Side-chain requirements for a minibinder against a bacterial pyrophosphokinase

The target is bacterial 2-amino-4-hydroxy-6-hydroxymethyldihydropteridine pyrophosphokinase, with the sequence: MSAHRYLIALGSNMRVPRIGGPRAVLRAAIDHIAAKGIAVDEVARIVTSAPVGPSQRRYANSAALVTSDLRPEAMLREMQAIERAFGRRRRGQRWRARPLDIDLILWSGVDFVSDRLAIPHPAFRIRPFVLGPAAEIAPLWRDPSTGLTLRQLSTRLTAPRPLPRARNTNRVNSARGPLAQSVEQLTFNQ

The starting design is a helical minibinder of 66 residues: ELSPFLRKRAKENVESFLFVEKGIRPEEIKDRENRKIFDRLYKIGYKLLKEGFTFRKIMLYFKKLM

The two are predicted to dock like this:
């Protein structure tokens, strides 16, 4: 039987009764994946983001390397079945919030596109909560779309960017007239 | 109920291209010139995605446009 390797991303920001908070939800999701007979080869550390917005809920994120005979659409169906098993929760005004998200990020078969699935996942390169965990467990896996490794992508995404604040004041360099206040940018550039 | 999935993916394809190839982060797309580039690439990328093109092929096409 042909073995396929997948990099998947997992995320949660909600408590699930009888399981626990977001970290516990991710651990239970890994157990559910294994229970389906999908080999779990590596699991990244669970990282927690700071709360944002009015919900004040923290996100927990992780990634895993898995091996299976399942081809992409069958793997998607199994991951969606796990998401459904964790239920849906009312979150503010939305009934469609899910306590668990699982995304297929990369596949050993390289590319796959259908009406319901795109691998490589098109957004992973701009999501530090995906790239960080992914680069931890598969740093040398090359993104077939860019030719860059996950480590290279993660480093580029998290690298500090110089801002034109003090060096481009409107007096000396005059980058731009109405914007006079390098000081306001310093609060975000630390 | 057409294809919110494809619309979301088309947006993400352009954002990923602009970041990887031009160093433009998603929050910088608010800039007027970056918005014009985004909108042009989005329309083209959406059509290509509907035709089944992979992101790799779409990126090559975007490179030719820019």
């Amino acid at each position: 039987m042909s073995a396929h390797r997948y990099l998947i991303a997992l995320g949660s920001n909600m408590r699930v009764p009888r399981i626990g908070g977001p970290r516990a939800v991710l651990r239970a999701a890994i157990d559910h994946i294994a229970a389906k007979g999908i080999a779990v080869d590596e699991v990244a550390r669970i990282v927690t983001s700071a709360p944002v917005g009015p919900s004040q809920r923290r996100y927990a994120n992780s990634a895993a390397l898995v091996t299976s005979d399942l081809r992409p659409e069958a793997m998607l169906r199994e991951m969606q079945a796990i998401e459904r098993a964790f239920g849906r929760r009312r979150r503010g005004q939305r009934w469609r919030a899910r306590p668990l998200d699982i995304d297929l990020i990369l596949w050993s078969g390289v590319d796959f596109v259908s009406d319901r699935l795109a691998i490589p996942h098109p957004a992973f390169r701009i999501r530090p909560f995906v790239l960080g965990p992914a680069a931890e467990i598969a740093p040398l896996w090359r993104d077939p779309s860019t030719g860059l490794t996950l480590r290279q992508l993660s480093t580029r995404l998290t690298a500090p960017r110089p801002l034109p604040r003090a060096r481009n004041t409107n007096r000396v360099n005059s980058a731009r007239g109405p914007l006079a206040q390098s000081v306001e940018q310093l609060t975000f550039n630390q | 109920e057409l294809s919110p999935f494809l619309r979301k993916r088309a947006k993400e394809n352009v954002e990923s291209f602009l970041f990887v190839e031009k160093g433009i982060r998603p929050e910088e797309i608010k800039d007027r010139e970056n918005r014009k580039i985004f909108d042009r690439l989005y329309k083209i990328g959406y059509k290509l995605l509907k035709e089944g093109f992979t992101f790799r092929k779409i990126m090559l096409y975007f490179k030719k446009l820019m």

The site lies between target residues Val110 and Arg161 and consists mostly of loops, with short stretches of strand and helix. It mixes acidic, basic and nonpolar side chains. No binding was measured, and every structure and effect described here is a computed prediction. Each step edits the best design so far, called the incumbent. Residues cited with numbers up to 66 belong to the binder, and those from 110 upward to the target.

The first edit, T54M, replaces a loop threonine whose contacts are unknown, because the starting design cannot be placed reliably on the target. It seems to diminish predicted affinity. The variant is not reliably placed either, so no structural reason can be given, and Thr54 stays.

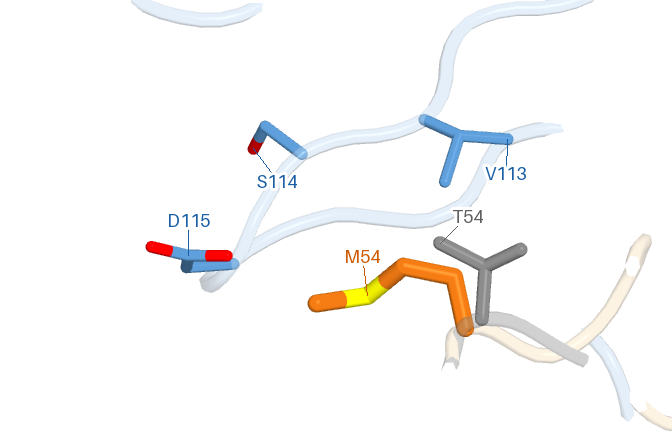
T54M near target Val113, Ser114 and Asp115, with the old side chain in gray, the new one in orange and target residues in blue. These views use one predicted model apiece and draw its polar contacts as dashes; the text counts only contacts that most of the models share.

F19I exchanges an aromatic residue of helix 1, also without known partners, for a smaller branched one. The edit is expected to weaken the complex and is dropped. Placement remains uncertain, although isoleucine generally offers less surface to bury.

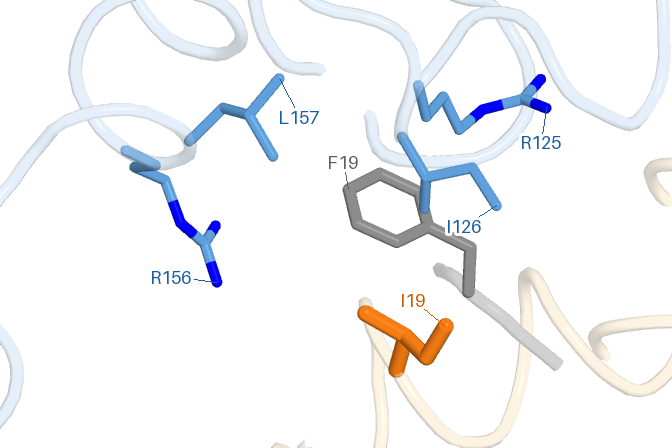
F19I beside target Arg125, Ile126, Arg156 and Leu157.

T54H returns to the loop threonine, this time with an imidazole ring. Adding it should make binding weaker. No dependable contacts emerge, but the two results at this position suggest that the compact threonine suits the loop better than a longer side chain.

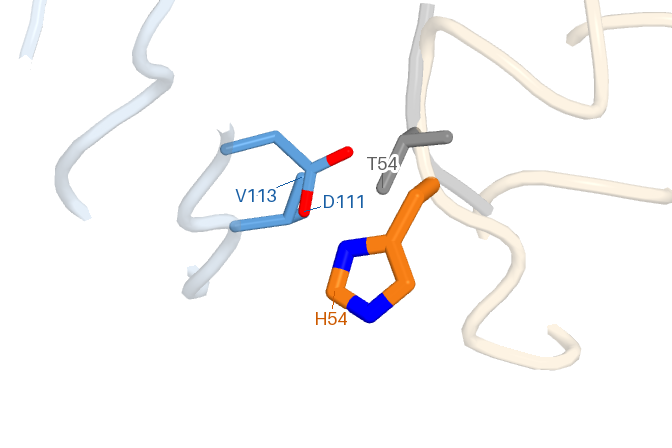
T54H beside target Asp111 and Val113.

V20W puts a large indole in place of a helix 1 valine with no assigned contacts. Against the target, this form is predicted to perform worse than the incumbent. Its binding mode is too uncertain to show why, and valine is retained.

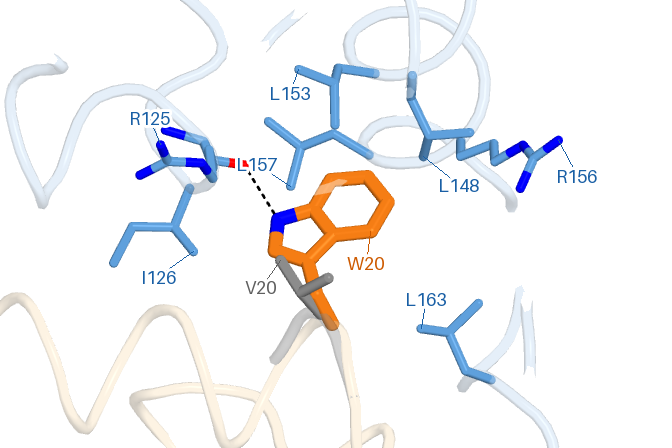
V20W among target residues including Arg125, Ile126, Leu153 and Arg156.

K8E reverses a charge on helix 1, where the partners of Lys8 are likewise undefined. Computed affinity is roughly maintained. The reversal does not settle the binder onto the target, and it is not carried forward.

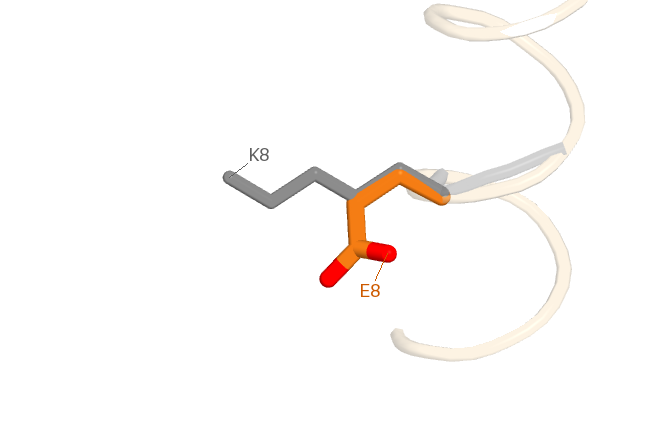
K8E, with no target residue close enough to be drawn.

The next variant combines S16M in helix 1 with F55N in helix 4, enlarging a small polar residue and removing an aromatic ring, neither with established contacts. It is modelled as the weaker binder. With two edits and no trustworthy placement, the loss cannot be assigned to either, and the starting design remains the incumbent.

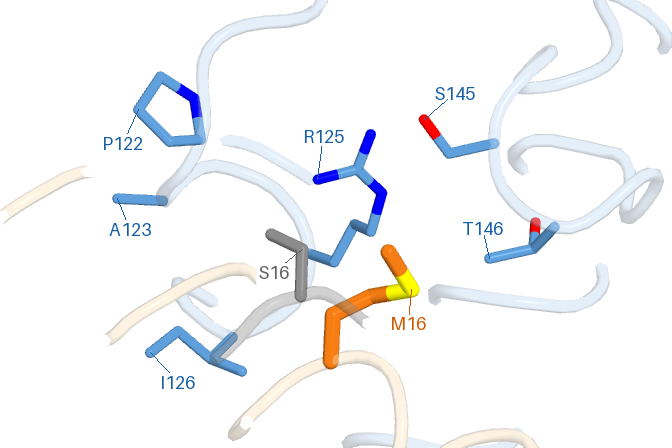
S16M near target residues including Pro122, Arg125, Ile126 and Thr146.

F19W enlarges the ring at position 19, whose surroundings are still unresolved. It seems to leave predicted affinity intact and is not adopted. Contacts again cannot be read, but tolerance of tryptophan and a loss with isoleucine suggest a preference for an aromatic side chain.

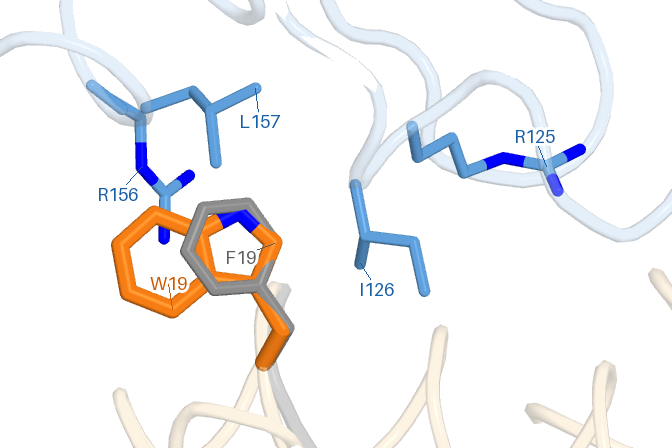
F19W beside target Arg125, Ile126, Arg156 and Leu157.

S3N and R56S are made together, in the N-terminal loop and helix 4, at residues with no defined partners. The pair is expected to strengthen the complex and is carried forward. The binder now takes up a credible position, with Ser56 hydrogen bonding to target Ser145, while Asn3 has no lasting contact. That bond may help, but this step isolates neither edit.

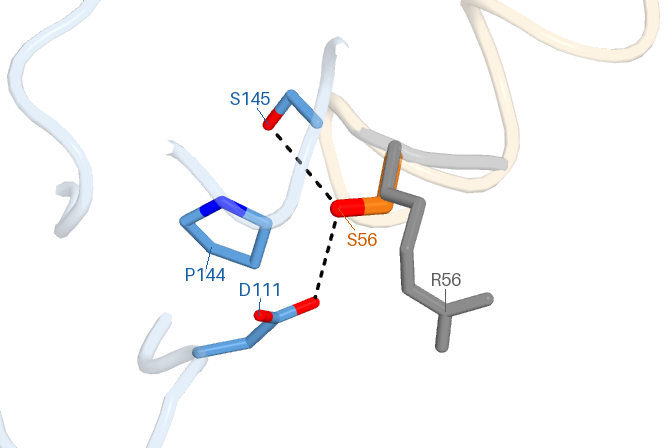
R56S beside target Asp111, Pro144 and Ser145.

V20W is tried again on the new incumbent, where Val20 rests against target Arg125 and Thr146 and its backbone hydrogen bonds to Arg156. The edit should make binding weaker. The variant loses its defined placement, probably because an indole cannot fit a space that accommodates valine, which would also account for the earlier result.

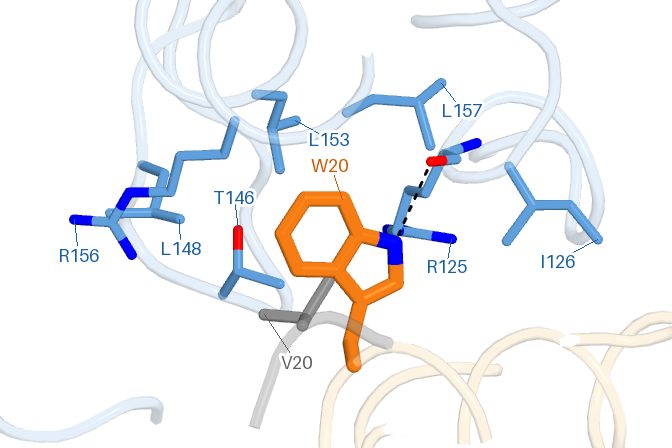
V20W among target residues including Arg125, Thr146, Leu153 and Arg156.

E1M replaces the N-terminal glutamate, which has no persistent contact with the target. This form is predicted to perform better than the incumbent and succeeds it. Met1 finds no regular partner either, so the contacts do not explain the gain.

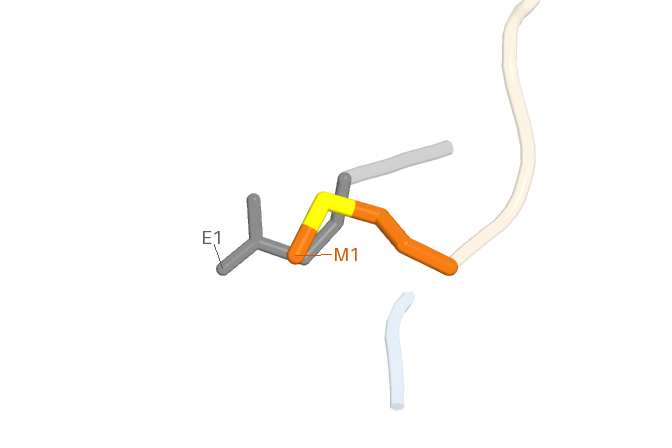
E1M, with no target residue near enough to appear.

M59Y alters a helix 4 methionine that only grazes target Ser145 and Thr146. Computed affinity increases greatly, and the edit is kept. Tyr59 lies against both loop residues, and the binder shifts on the target. A broad, rigid ring probably covers this patch more fully than a flexible methionine, although the shift may contribute too.

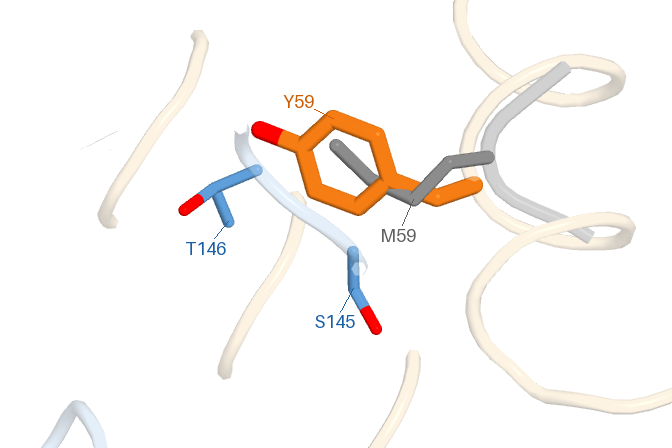
M59Y beside target Ser145 and Thr146.

The E15L variant replaces a helix 1 glutamate that leans on target Ile126. It is predicted to bind neither more strongly nor more weakly, so Glu15 stays. Leucine touches the same isoleucine, which suggests that making this contact more hydrophobic brings little.

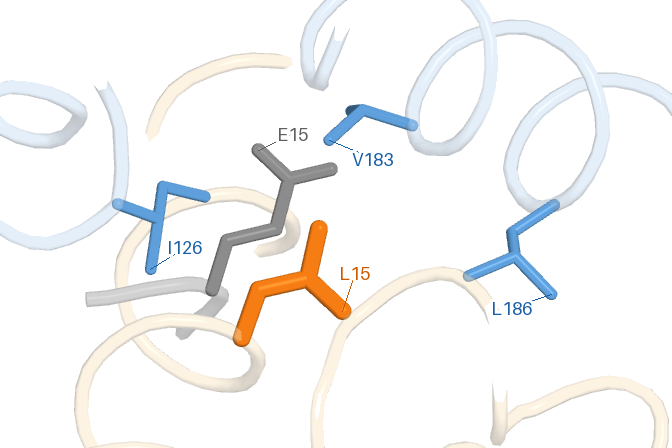
E15L near target Ile126, Val183 and Leu186.

Y59F removes the hydroxyl from the ring lying on target Ser145 and Thr146. It seems to diminish modelled affinity, and tyrosine is retained. Phe59 meets the same residues, so the contacts alone do not account for the loss. The hydroxyl may suit this polar loop, though no hydrogen bond from it is identified.

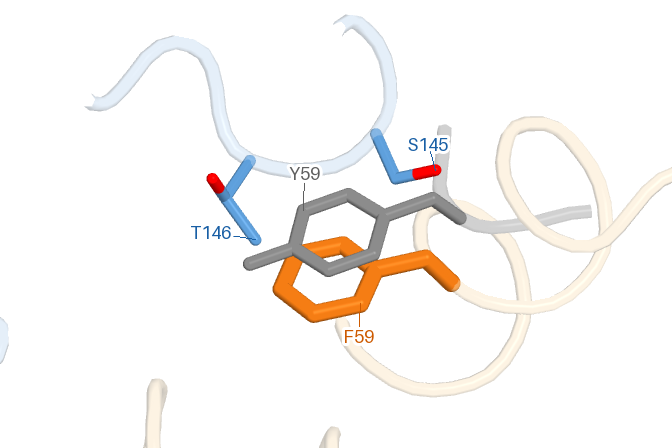
Y59F beside target Ser145 and Thr146.

S16F places a phenyl ring where Ser16 hydrogen bonds to the backbone of target Pro122. It is expected to weaken the complex severely and is discarded. The binder can no longer be positioned with confidence. Phenylalanine cannot supply that bond and probably crowds a close approach to the target, a reading consistent with the earlier loss for the pair containing S16M.

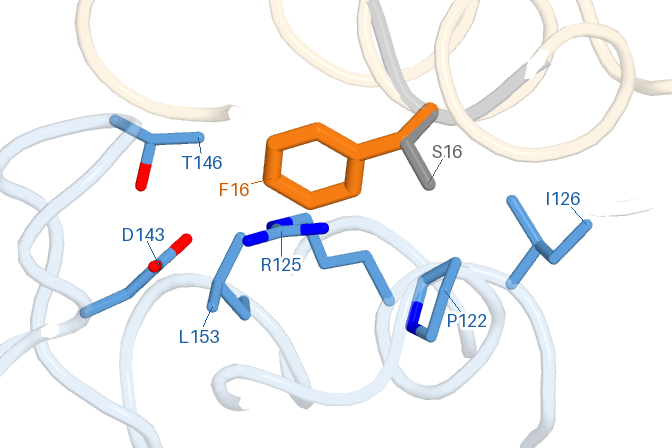
S16F among target residues including Pro122, Arg125, Ile126 and Thr146.

S56R restores the original arginine in place of a serine that now hydrogen bonds to target Asp111 and Ser145 and sits against the latter. Adding it should make binding much tighter, and the variant becomes the incumbent. Arg56 forms a salt bridge with Asp111 and extends along Val110, Asp111, Pro144 and Ser145, so both its charge and its reach probably help.

The binder also moves. Asn3 gains a hydrogen bond to the backbone of target Asp115, and Phe5 settles against Asp115 and Arg116. Binder Lys8 leaves the like-charged Arg127, while Arg9 gives up its bond to the Ser114 backbone and Glu15 its contact with Ile126. The earlier gain from S3N with R56S may therefore have owed little to serine, or the value of arginine may depend on the edits made since.

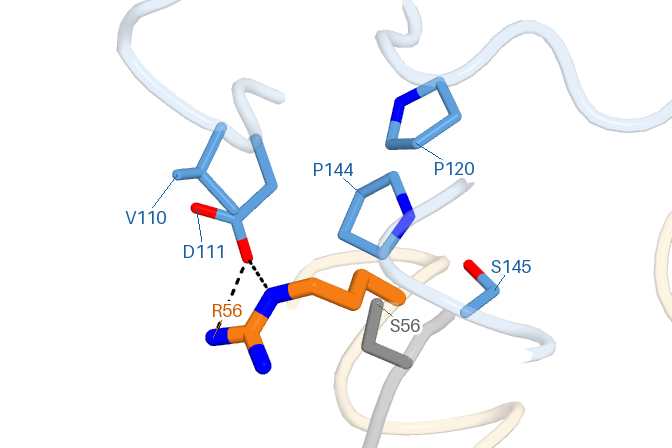
S56R among target Val110, Asp111, Pro120, Pro144 and Ser145.

F5Q and F53R together replace two aromatic residues. Phe5, in helix 1, lies across target Asp115, Arg116 and Leu117, whereas Phe53, in a loop, only brushes Val113. This form is predicted to perform worse than the incumbent. Gln5 makes only glancing contact with Asp115 and Arg116, and Arg53 has no stable partner. As the binder shifts, Asn3 loses its bond to Asp115, Arg9 trades His121 for the Ser114 backbone, and Lys8 again approaches Arg127, although Phe19 gains contact with Arg156. Lost packing at position 5 is a plausible cause, but it cannot be separated from F53R.

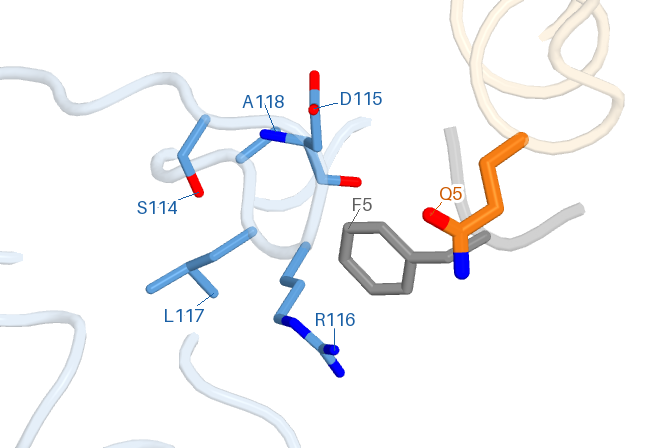
F5Q beside the target segment from Ser114 to Ala118.

R25K shortens a loop residue that touches target Arg161 despite their shared positive charge. Predicted affinity is maintained, and the incumbent stands. Lys25 makes no consistent contact, so lost packing and relieved repulsion may cancel, or the position may simply matter little.

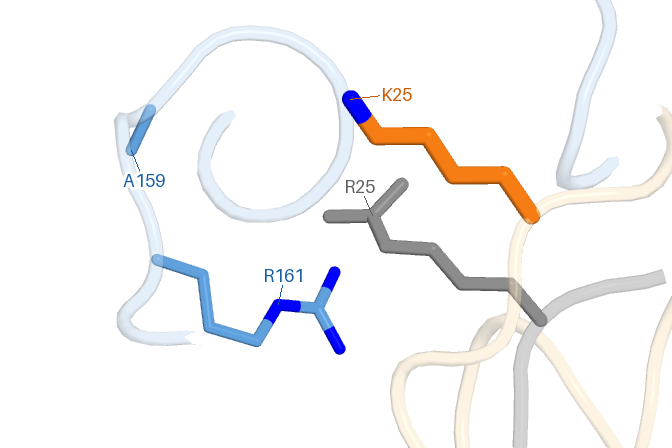
R25K near target Ala159 and Arg161.

Another variant joins F5D with V20S. Phe5 covers target Asp115 to Leu117, while Val20 nestles against Arg125, Thr146 and Leu153 and bonds through its backbone to Arg156. The variant is modelled as by far the weaker binder. Asp5 has no steady partner, and Ser20 keeps only the backbone bond. In the shifted complex, Asn3 releases Asp115, Arg9 leaves His121 for the backbones of Ser114 and Asp115, and Arg25 bonds to the Leu157 backbone. These new bonds apparently cannot replace the nonpolar packing, and Asp5 may also be repelled by Asp115, but the share of each edit is unknown.

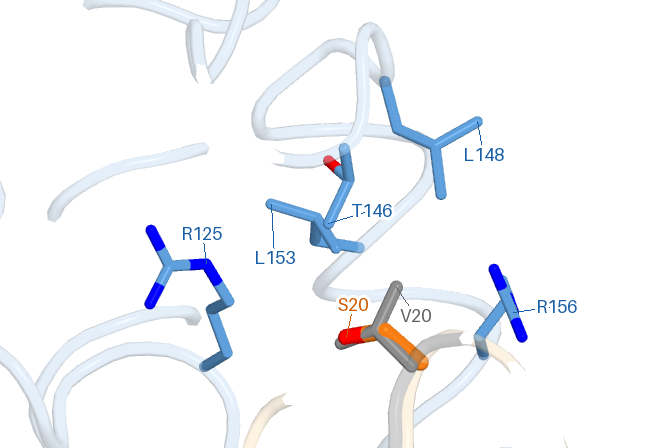
V20S among target Arg125, Thr146, Leu148, Leu153 and Arg156.

The best design overall is the incumbent produced by S56R: MLNPFLRKRAKENVESFLFVEKGIRPEEIKDRENRKIFDRLYKIGYKLLKEGFTFRKIYLYFKKLM

It differs from the start by E1M, S3N and M59Y, since position 56 has returned to arginine. It is predicted to bind far better than the starting design, and its interface is modelled with confidence.

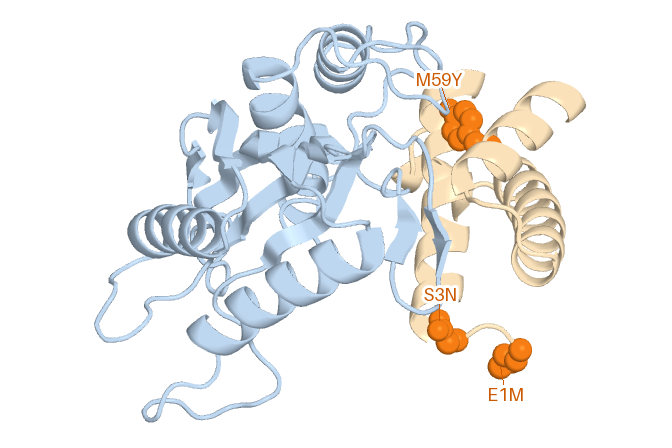
The final complex, with the target in pale blue, the binder in pale orange and side chains that differ from the start as orange spheres.

The predictions favor a binder that engages this target through helices 1 and 4. On helix 4, the clearest preferences are a long, positive arginine at position 56, paired with target Asp111, and a tyrosine at position 59 over Ser145 and Thr146, where both methionine and phenylalanine fare worse. Nearby, the compact Thr54 hydrogen bonds to Asp111, and Phe55 covers Val113, Ala118 and Pro122, though the latter is never edited alone.

On helix 1, the predictions favor a small hydrogen bond donor at position 16 facing the Pro122 backbone, an aromatic ring at position 19 against Ile126 and Leu157, and a modest nonpolar side chain at position 20. Paired edits also suggest keeping a ring at position 5. Asn3 bonding to Asp115, Arg9 bonding to His121 and Glu12 pairing with Arg127 add polar contacts whose individual value is untested. The substitutions tried at positions 8, 15 and 25 make little predicted difference. The changes to avoid are added bulk at positions 16, 20 and 54, removal of the Tyr59 hydroxyl and, less certainly, polar replacements for Phe5, Val20 and Phe55.